# A nanobody against a Massilia DUF2442 domain-containing protein

The nanobody covered a surface made of a loop, neighbouring strands and helical segments on its target, a DUF2442 domain-containing protein from Massilia. Aromatic and aliphatic side chains lay there alongside acidic ones. No experimental measurements were involved: all structures and binding effects are computational predictions.

Target sequence: MDGIYFSCADVTSLSPHGFWLQCGEEELYLPFVEFPVFEHATIAQICRVRCVSTGRVYWPELDVDLTLEAIRNPMAYPRDSMNYDC

Starting nanobody sequence: QVKLEESGGGSVQTGGSLRLTCAASGRTSSIYVMGWFRQAPGKEREFVSGIEWVTGGTGYADSVKGRFTISRDNAKNTVDLQMNSLKPEDTAIYYCAALVWVTRGGKVVLDPYWGQGTQVTVSS

This is the structural model for those sequences.
Amino acid sequence: MDGIYFSCADVTSLSPHGFWLQCGEEELYLPFVEFPVFEHATIAQICRVRCVSTGRVYWPELDVDLTLEAIRNPMAYPRDSMNYDC
Amino acid sequence: QVKLEESGGGSVQTGGSLRLTCAASGRTSSIYVMGWFRQAPGKEREFVSGIEWVTGGTGYADSVKGRFTISRDNAKNTVDLQMNSLKPEDTAIYYCAALVWVTRGGKVVLDPYWGQGTQVTVSS
């Protein structure tokens, strides 16, 4: 029962314009124009992503570390940054 | 490595207008979003408005939508907040904030940067 509530982060689709990230039940879109750290990354580098804690994802081959809130609602992110419980 | 400086705060009567400006200096090419937060006495800091640096996409808190307008000038590295139809509940210290791509501890992250704040007071 408990294992179904937790899933790894997964890149579910890619296009020339960006990619979709599945984290739990949430699907988030990362357009390359908004996330230029991925613009020159290979498909393998983008797809190798992991959950390092609830609400935080890490791309080990790019050394990119993001909270889901920074992807979901970047304009409000500073309010939630250090104290957000993911 | 990014410094934010606010200006344009002050006192106005209910229904008045003010324009806030935030000037960014330093390593501004890595700015992702900029915007404004505010904090009234005894309350938590809350989001007011933001703008995505590259696309120009804007966002507003429900309490200010239709009354406030955010805009940017990429050449000057400034963000303006035009505040119209001001109400006493808009009284607060207004902080400029930015999310900036940085390398910290060997990782590429989005870090927040804050200005010092500018007081806006709306009297009845």

Numbering is sequential along each chain, with no antibody scheme applied. Initially, the binder's CDR1 and CDR2 lay around target Glu34, Pro74 and Met75. CDR3 reached target Phe35 and the strand from Asp63 to Leu66, while framework aromatics covered target Met75, Ala76 and Pro78.

All mutations were in the binder. Each mutant was compared with the parent sequence, meaning the best design up to that point.

## Asparagine in place of Tyr32, tyrosine in place of Trp101, isoleucine in place of Gly106

The predicted loss in binding was large, and the mutant could not be placed reliably on the target. Tyr32 in CDR1 had rested against target Glu34, Phe35 and Pro74, and Trp101 in CDR3 against target Phe35, Val37 and Leu66. Gly106 had only grazed target Asp63. Shrinking two aromatic side chains may have removed too much nonpolar contact.

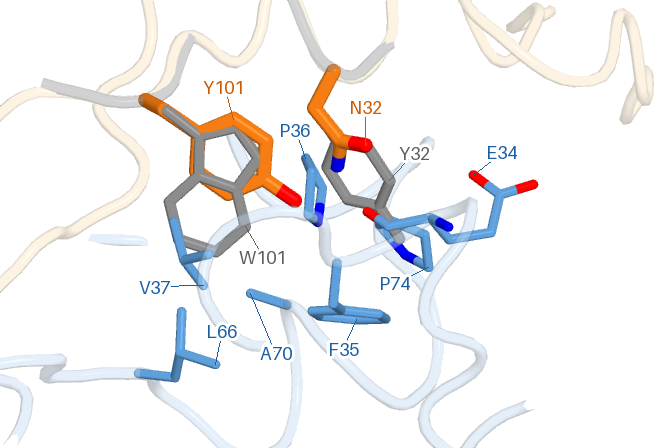
Tyrosine in place of Trp101 and asparagine in place of Tyr32, overlaid on the parent pose near Phe35 and Pro74, with old side chains gray, new ones orange and target residues blue. Dashes in these pictures mark polar contacts in a single prediction; the discussion ignores those that don't recur across predictions.

## Phenylalanine in place of Trp101, arginine in place of Lys107

This pair was predicted to improve binding and became the parent sequence. Of tryptophan's partners, Phe101 kept only target Phe35. Arg107, also in CDR3, preserved lysine's packing on target Tyr58 and Asp65 and its salt bridge to Asp65. Arginine's flat, charged end suits a site with both a ring and a carboxylate, but the contacts did not explain the gain or assign it to either mutation.

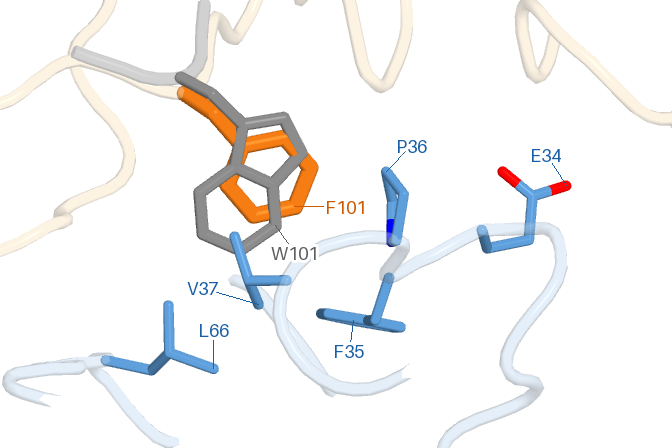
Phenylalanine in place of Trp101, beside target Phe35, Val37 and Leu66.

## Proline in place of Phe101

Predicted affinity was far lower, with no dependable binding pose. Proline removed the ring that had met target Phe35 and restricted the CDR3 backbone, and either effect could have been responsible.

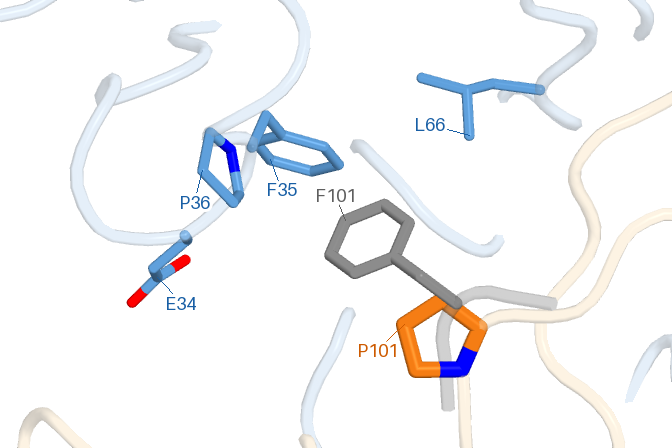
Proline in place of Phe101, near target Phe35 and Leu66.

## Asparagine in place of Gly50, proline in place of Val109

The combination was computed to be highly unfavorable and left the pose uncertain. Gly50 in CDR2 had lightly touched target Met75, and Val109 in CDR3 had lain against target Asp65. Asparagine may have crowded the methionine, or proline may have distorted the backbone pairing between neighbouring Val108 and the target strand.

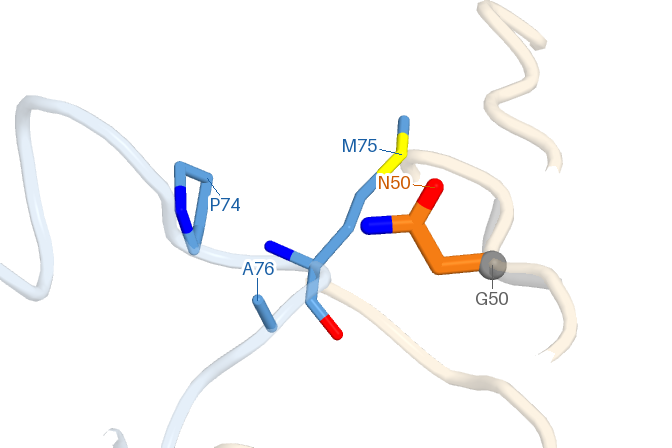
Asparagine in place of Gly50, overlaid on the parent pose beside target Met75.

## Tyrosine in place of Glu52, arginine in place of Val108, threonine in place of Val109

These mutations were predicted to impair binding, despite several new contacts. Tyr52 in CDR2 removed a negative charge near target Glu34, still touched Glu34 and Met75, and reached Pro74. Arg108 retained the backbone hydrogen bonds to target Asp63 and Asp65 and the packing on Val64, adding contact with Val37 and a hydrogen bond to the Leu62 backbone. Thr109 stayed against target Asp65.

Elsewhere, binder Thr55 gained contact with target Val33, but binder Phe101 lost its packing on target Phe35. That loss, or placing a charge among valines, may have outweighed the additions.

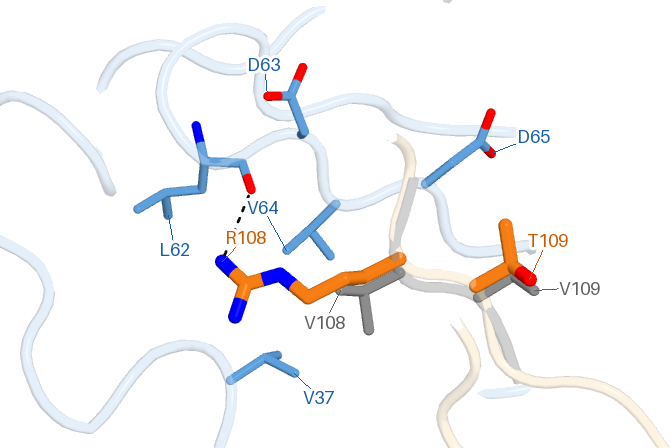
Arginine in place of Val108 and threonine in place of Val109, near target Val37 and Leu62 to Asp65.

## Glutamate in place of Val108, threonine in place of Val109

A large predicted loss followed, and no convincing complex formed. Val108 had sat against target Val64, between acidic Asp63 and Asp65, a poor setting for another carboxylate. Thr109 had been compatible with a bound pose in the previous mutant, making glutamate the likelier cause.

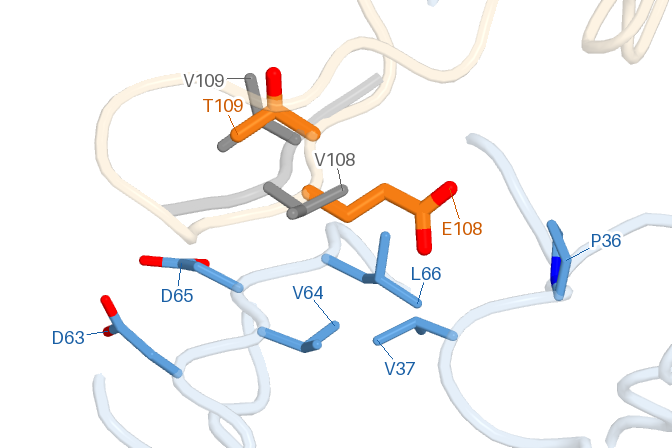
Glutamate in place of Val108 and threonine in place of Val109, along target Asp63 to Leu66.

## Tyrosine in place of Phe101

This single mutation was predicted to impair binding severely, leaving no reliable pose. It added only a hydroxyl to the ring that had touched target Phe35. Since tryptophan had been accommodated, overall bulk seemed a less likely problem than a polar tip in a nonpolar site.

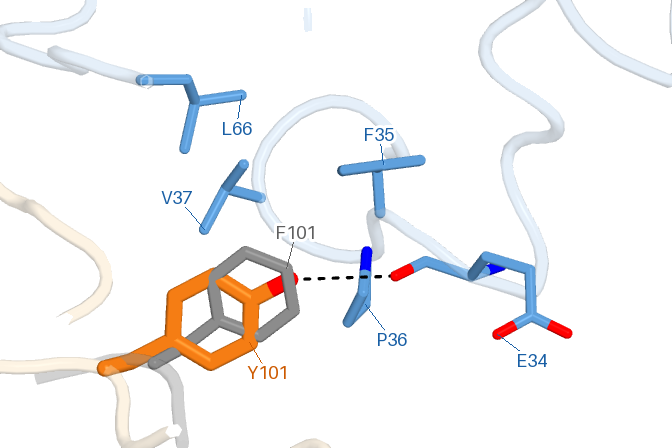
Tyrosine in place of Phe101, near target Phe35, Val37 and Leu66.

## Lysine in place of Tyr32, serine in place of Leu99, tyrosine in place of Phe101

Predicted affinity fell sharply, and the pose was unresolved. Tyr32 and CDR3's Leu99 had both covered target Pro74, with Leu99 also touching Tyr77. Polar replacements probably suited those rings poorly, but Tyr101 alone had already produced a similar result.

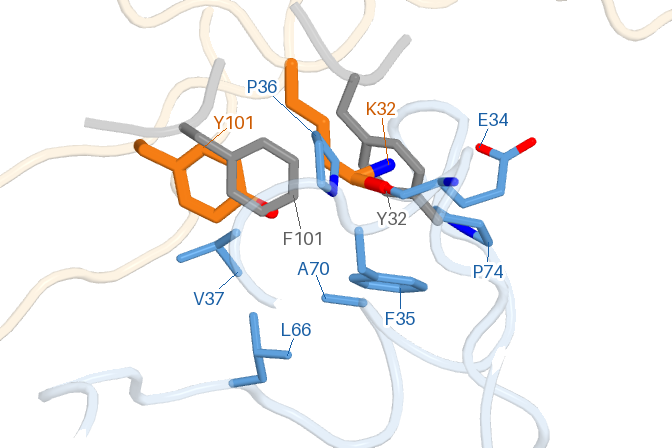
Lysine in place of Tyr32 and tyrosine in place of Phe101, around target Glu34, Phe35 and Pro74.

## Asparagine in place of Leu99, phenylalanine in place of Leu110

Together these were computed to be strongly unfavorable, with no trustworthy placement. Both CDR3 leucines had made nonpolar contacts, Leu99 with target Pro74 and Tyr77, and Leu110 with target Leu66. Added polarity at the first or bulk at the second could have spoiled the fit.

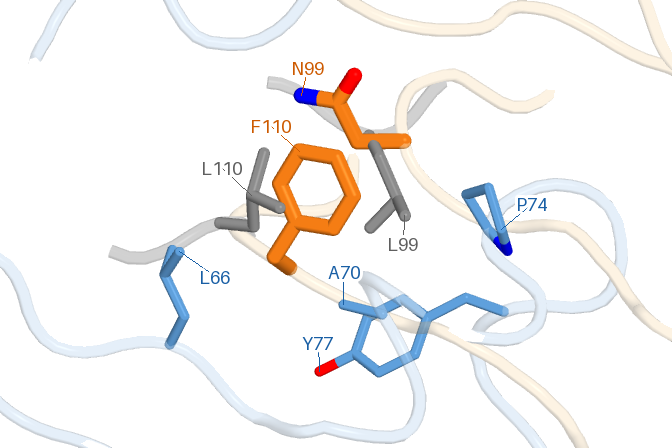
Phenylalanine in place of Leu110 and asparagine in place of Leu99, overlaid on the parent pose near target Leu66, Pro74 and Tyr77.

## Leucine in place of Phe101, aspartate in place of Gly106

The mutant showed a large predicted loss and no settled pose. Leucine offered target Phe35 a nonpolar partner but no aromatic face. Aspartate replaced a flexible CDR3 glycine with a negative charge near target Asp63. The two effects could not be separated.

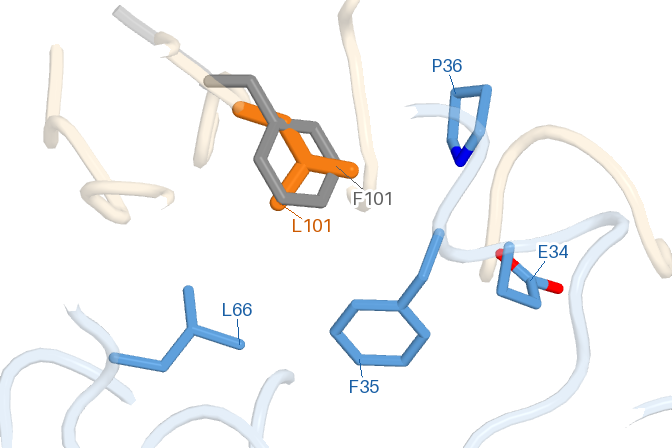
Leucine in place of Phe101, overlaid on the parent pose near target Phe35 and Leu66.

## Alanine in place of Gly50

One added methyl group was predicted to impair binding greatly. Ala50 packed against target Met75, which glycine had only brushed. Binder Tyr32 gained a hydrogen bond to the target Ala70 backbone, and Phe101 reached target Val37. However, binder Phe37 lost contact with target Ala76, and Leu99 with target Pro74. The methyl may have pushed the binder off its close fit against this helical patch.

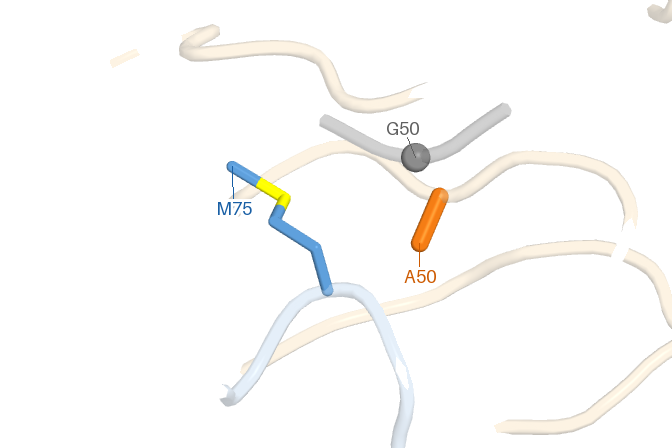
Alanine in place of Gly50, beside target Met75.

## Isoleucine in place of Leu99, leucine in place of Phe101, phenylalanine in place of Gly106

Predicted affinity was much lower, and no clear binding mode emerged. The parent residues had met target Pro74 and Tyr77, Phe35, and, marginally, Asp63, respectively. All the replacements were hydrophobic, suggesting that side-chain shape or loop flexibility also mattered.

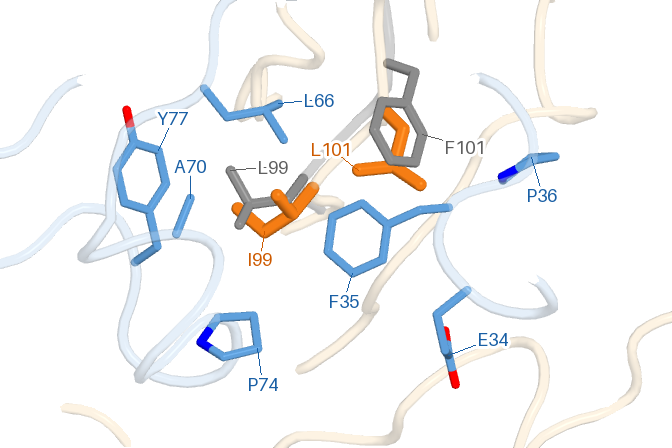
Isoleucine in place of Leu99 and leucine in place of Phe101, overlaid on the parent pose near target Phe35, Pro74 and Tyr77.

## Valine in place of Thr58, phenylalanine in place of Leu110

This pair brought a large predicted loss without a credible pose. Thr58 in CDR2 had only skimmed target Met75, whereas Leu110 had packed against target Leu66. Both mutants containing Phe110 lost their pose, which suggested that the ring fitted poorly, though it was never tested alone.

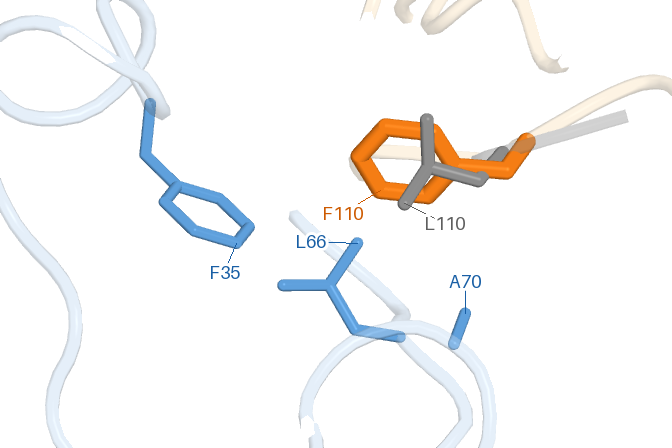
Phenylalanine in place of Leu110, overlaid on the parent pose near target Phe35, Leu66 and Ala70.

## Tyrosine in place of Leu99, phenylalanine in place of Val108, isoleucine in place of Pro112

The set was computed to be very unfavorable, and its placement was uncertain. Leu99 had fitted against target Pro74 and Tyr77, Val108 had paired with the target strand at Asp63 and Asp65, and Pro112 had lightly touched target Pro78. Two rigid rings and the loss of a proline may have reshaped CDR3.

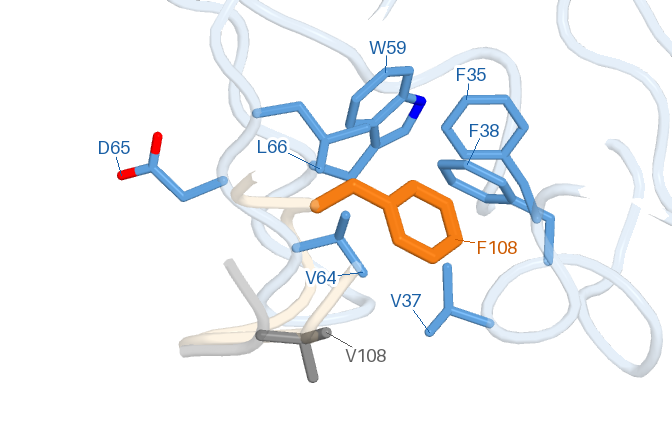
Phenylalanine in place of Val108, overlaid on the parent pose near target Val37, Trp59 and Val64.

## Serine in place of Tyr32, serine in place of Val54

Binding was predicted to be heavily impaired, with no dependable pose. Tyr32 had covered target Glu34, Phe35 and Pro74, while Val54 in CDR2 had just reached target Val33 and Glu34. Two small polar side chains probably left too little packing along this loop.

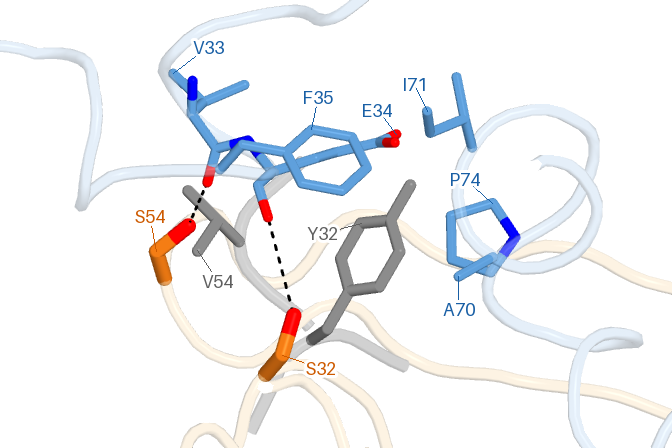
Serine in place of both Tyr32 and Val54, near target Val33 to Phe35 and Pro74.

## Arginine in place of Glu52

The charge reversal gave a predicted gain and was carried into the parent sequence. Glu52 had held a negative charge close to target Glu34. Arg52 formed a salt bridge with it while keeping the packing on Glu34 and Met75. Binder Tyr32 also gained a hydrogen bond to the target Ala70 backbone. Turning repulsion into attraction was the likely reason for the gain.

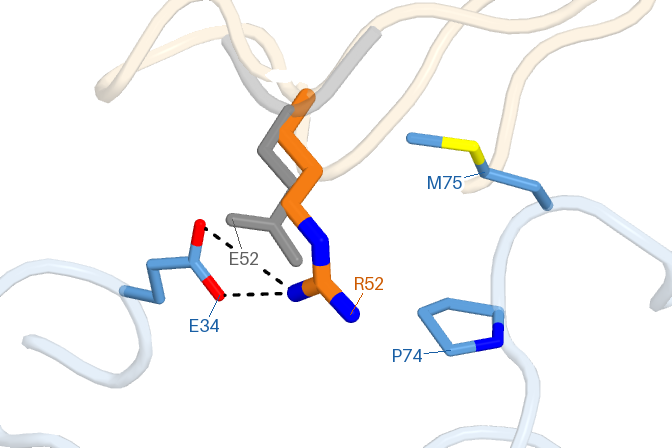
Arginine in place of Glu52, beside target Glu34, Pro74 and Met75.

## Leucine in place of Tyr32, alanine in place of Trp53, leucine in place of Thr58

Predicted affinity was higher, and all three mutations were kept. Leu32 still met target Glu34 and Pro74 but gave up Phe35 and the Ala70 hydrogen bond. CDR2 position 53 had no steady target contact before or after, and position 58 still only grazed target Met75.

Binder Val33 gained packing on target Met75, and Arg52 traded its packing on target Glu34 for Pro74 while keeping the salt bridge. The loops may have settled more closely onto the helical patch, but no single mutation could be credited.

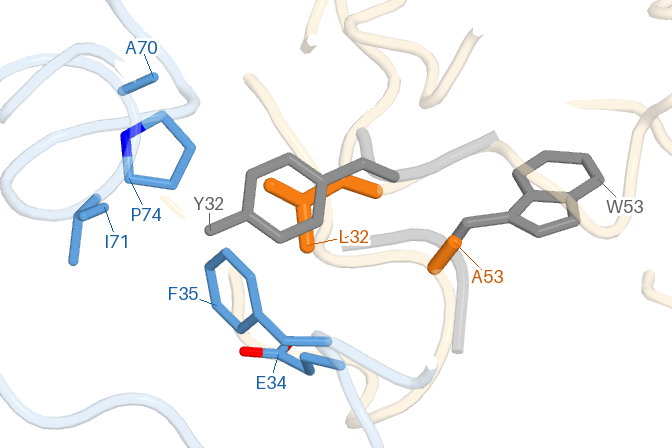
Leucine in place of Tyr32 and alanine in place of Trp53, with target Glu34, Phe35 and Pro74.

## The final design and what the target favored

The last mutant was the best overall, with a confidently modelled interface and a large predicted gain over the start. It carried Leu32, Arg52, Ala53, Leu58, Phe101 and Arg107.

Final nanobody sequence: QVKLEESGGGSVQTGGSLRLTCAASGRTSSILVMGWFRQAPGKEREFVSGIRAVTGGLGYADSVKGRFTISRDNAKNTVDLQMNSLKPEDTAIYYCAALVFVTRGGRVVLDPYWGQGTQVTVSS

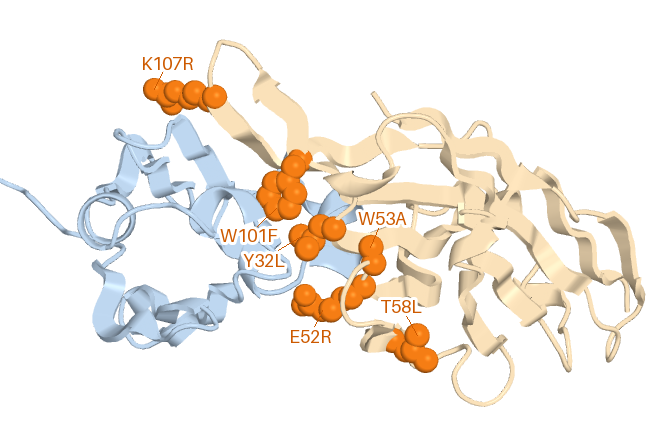
The whole final complex, with the target pale blue, the binder pale orange and side chains that differ from the start as orange spheres.

The predictions favored positive charges facing the target's acids: binder Arg52 at Glu34, and Arg107 at Asp65, although Arg107 also lay near target Arg56. Binder Thr55 added a hydrogen bond to Glu34, and the Val108 backbone paired with target Asp63 and Asp65.

Elsewhere they favored well-fitted nonpolar side chains. Binder Phe101 met target Phe35, Val108 met Val37 and Val64, and Leu110 met Leu66. Binder Leu32, Val33 and Leu99 surrounded target Pro74, while framework Phe37, Phe47 and Trp114 covered the stretch from target Met75 to Arg79. Position 32 accepted either tyrosine or leucine.

The clearest things to avoid were proline or tyrosine at binder position 101 and even a methyl group at position 50. Evidence from combined mutations also argued, less firmly, against polar residues at 32 and 99, acids at 106 and 108, and phenylalanine at 108 or 110.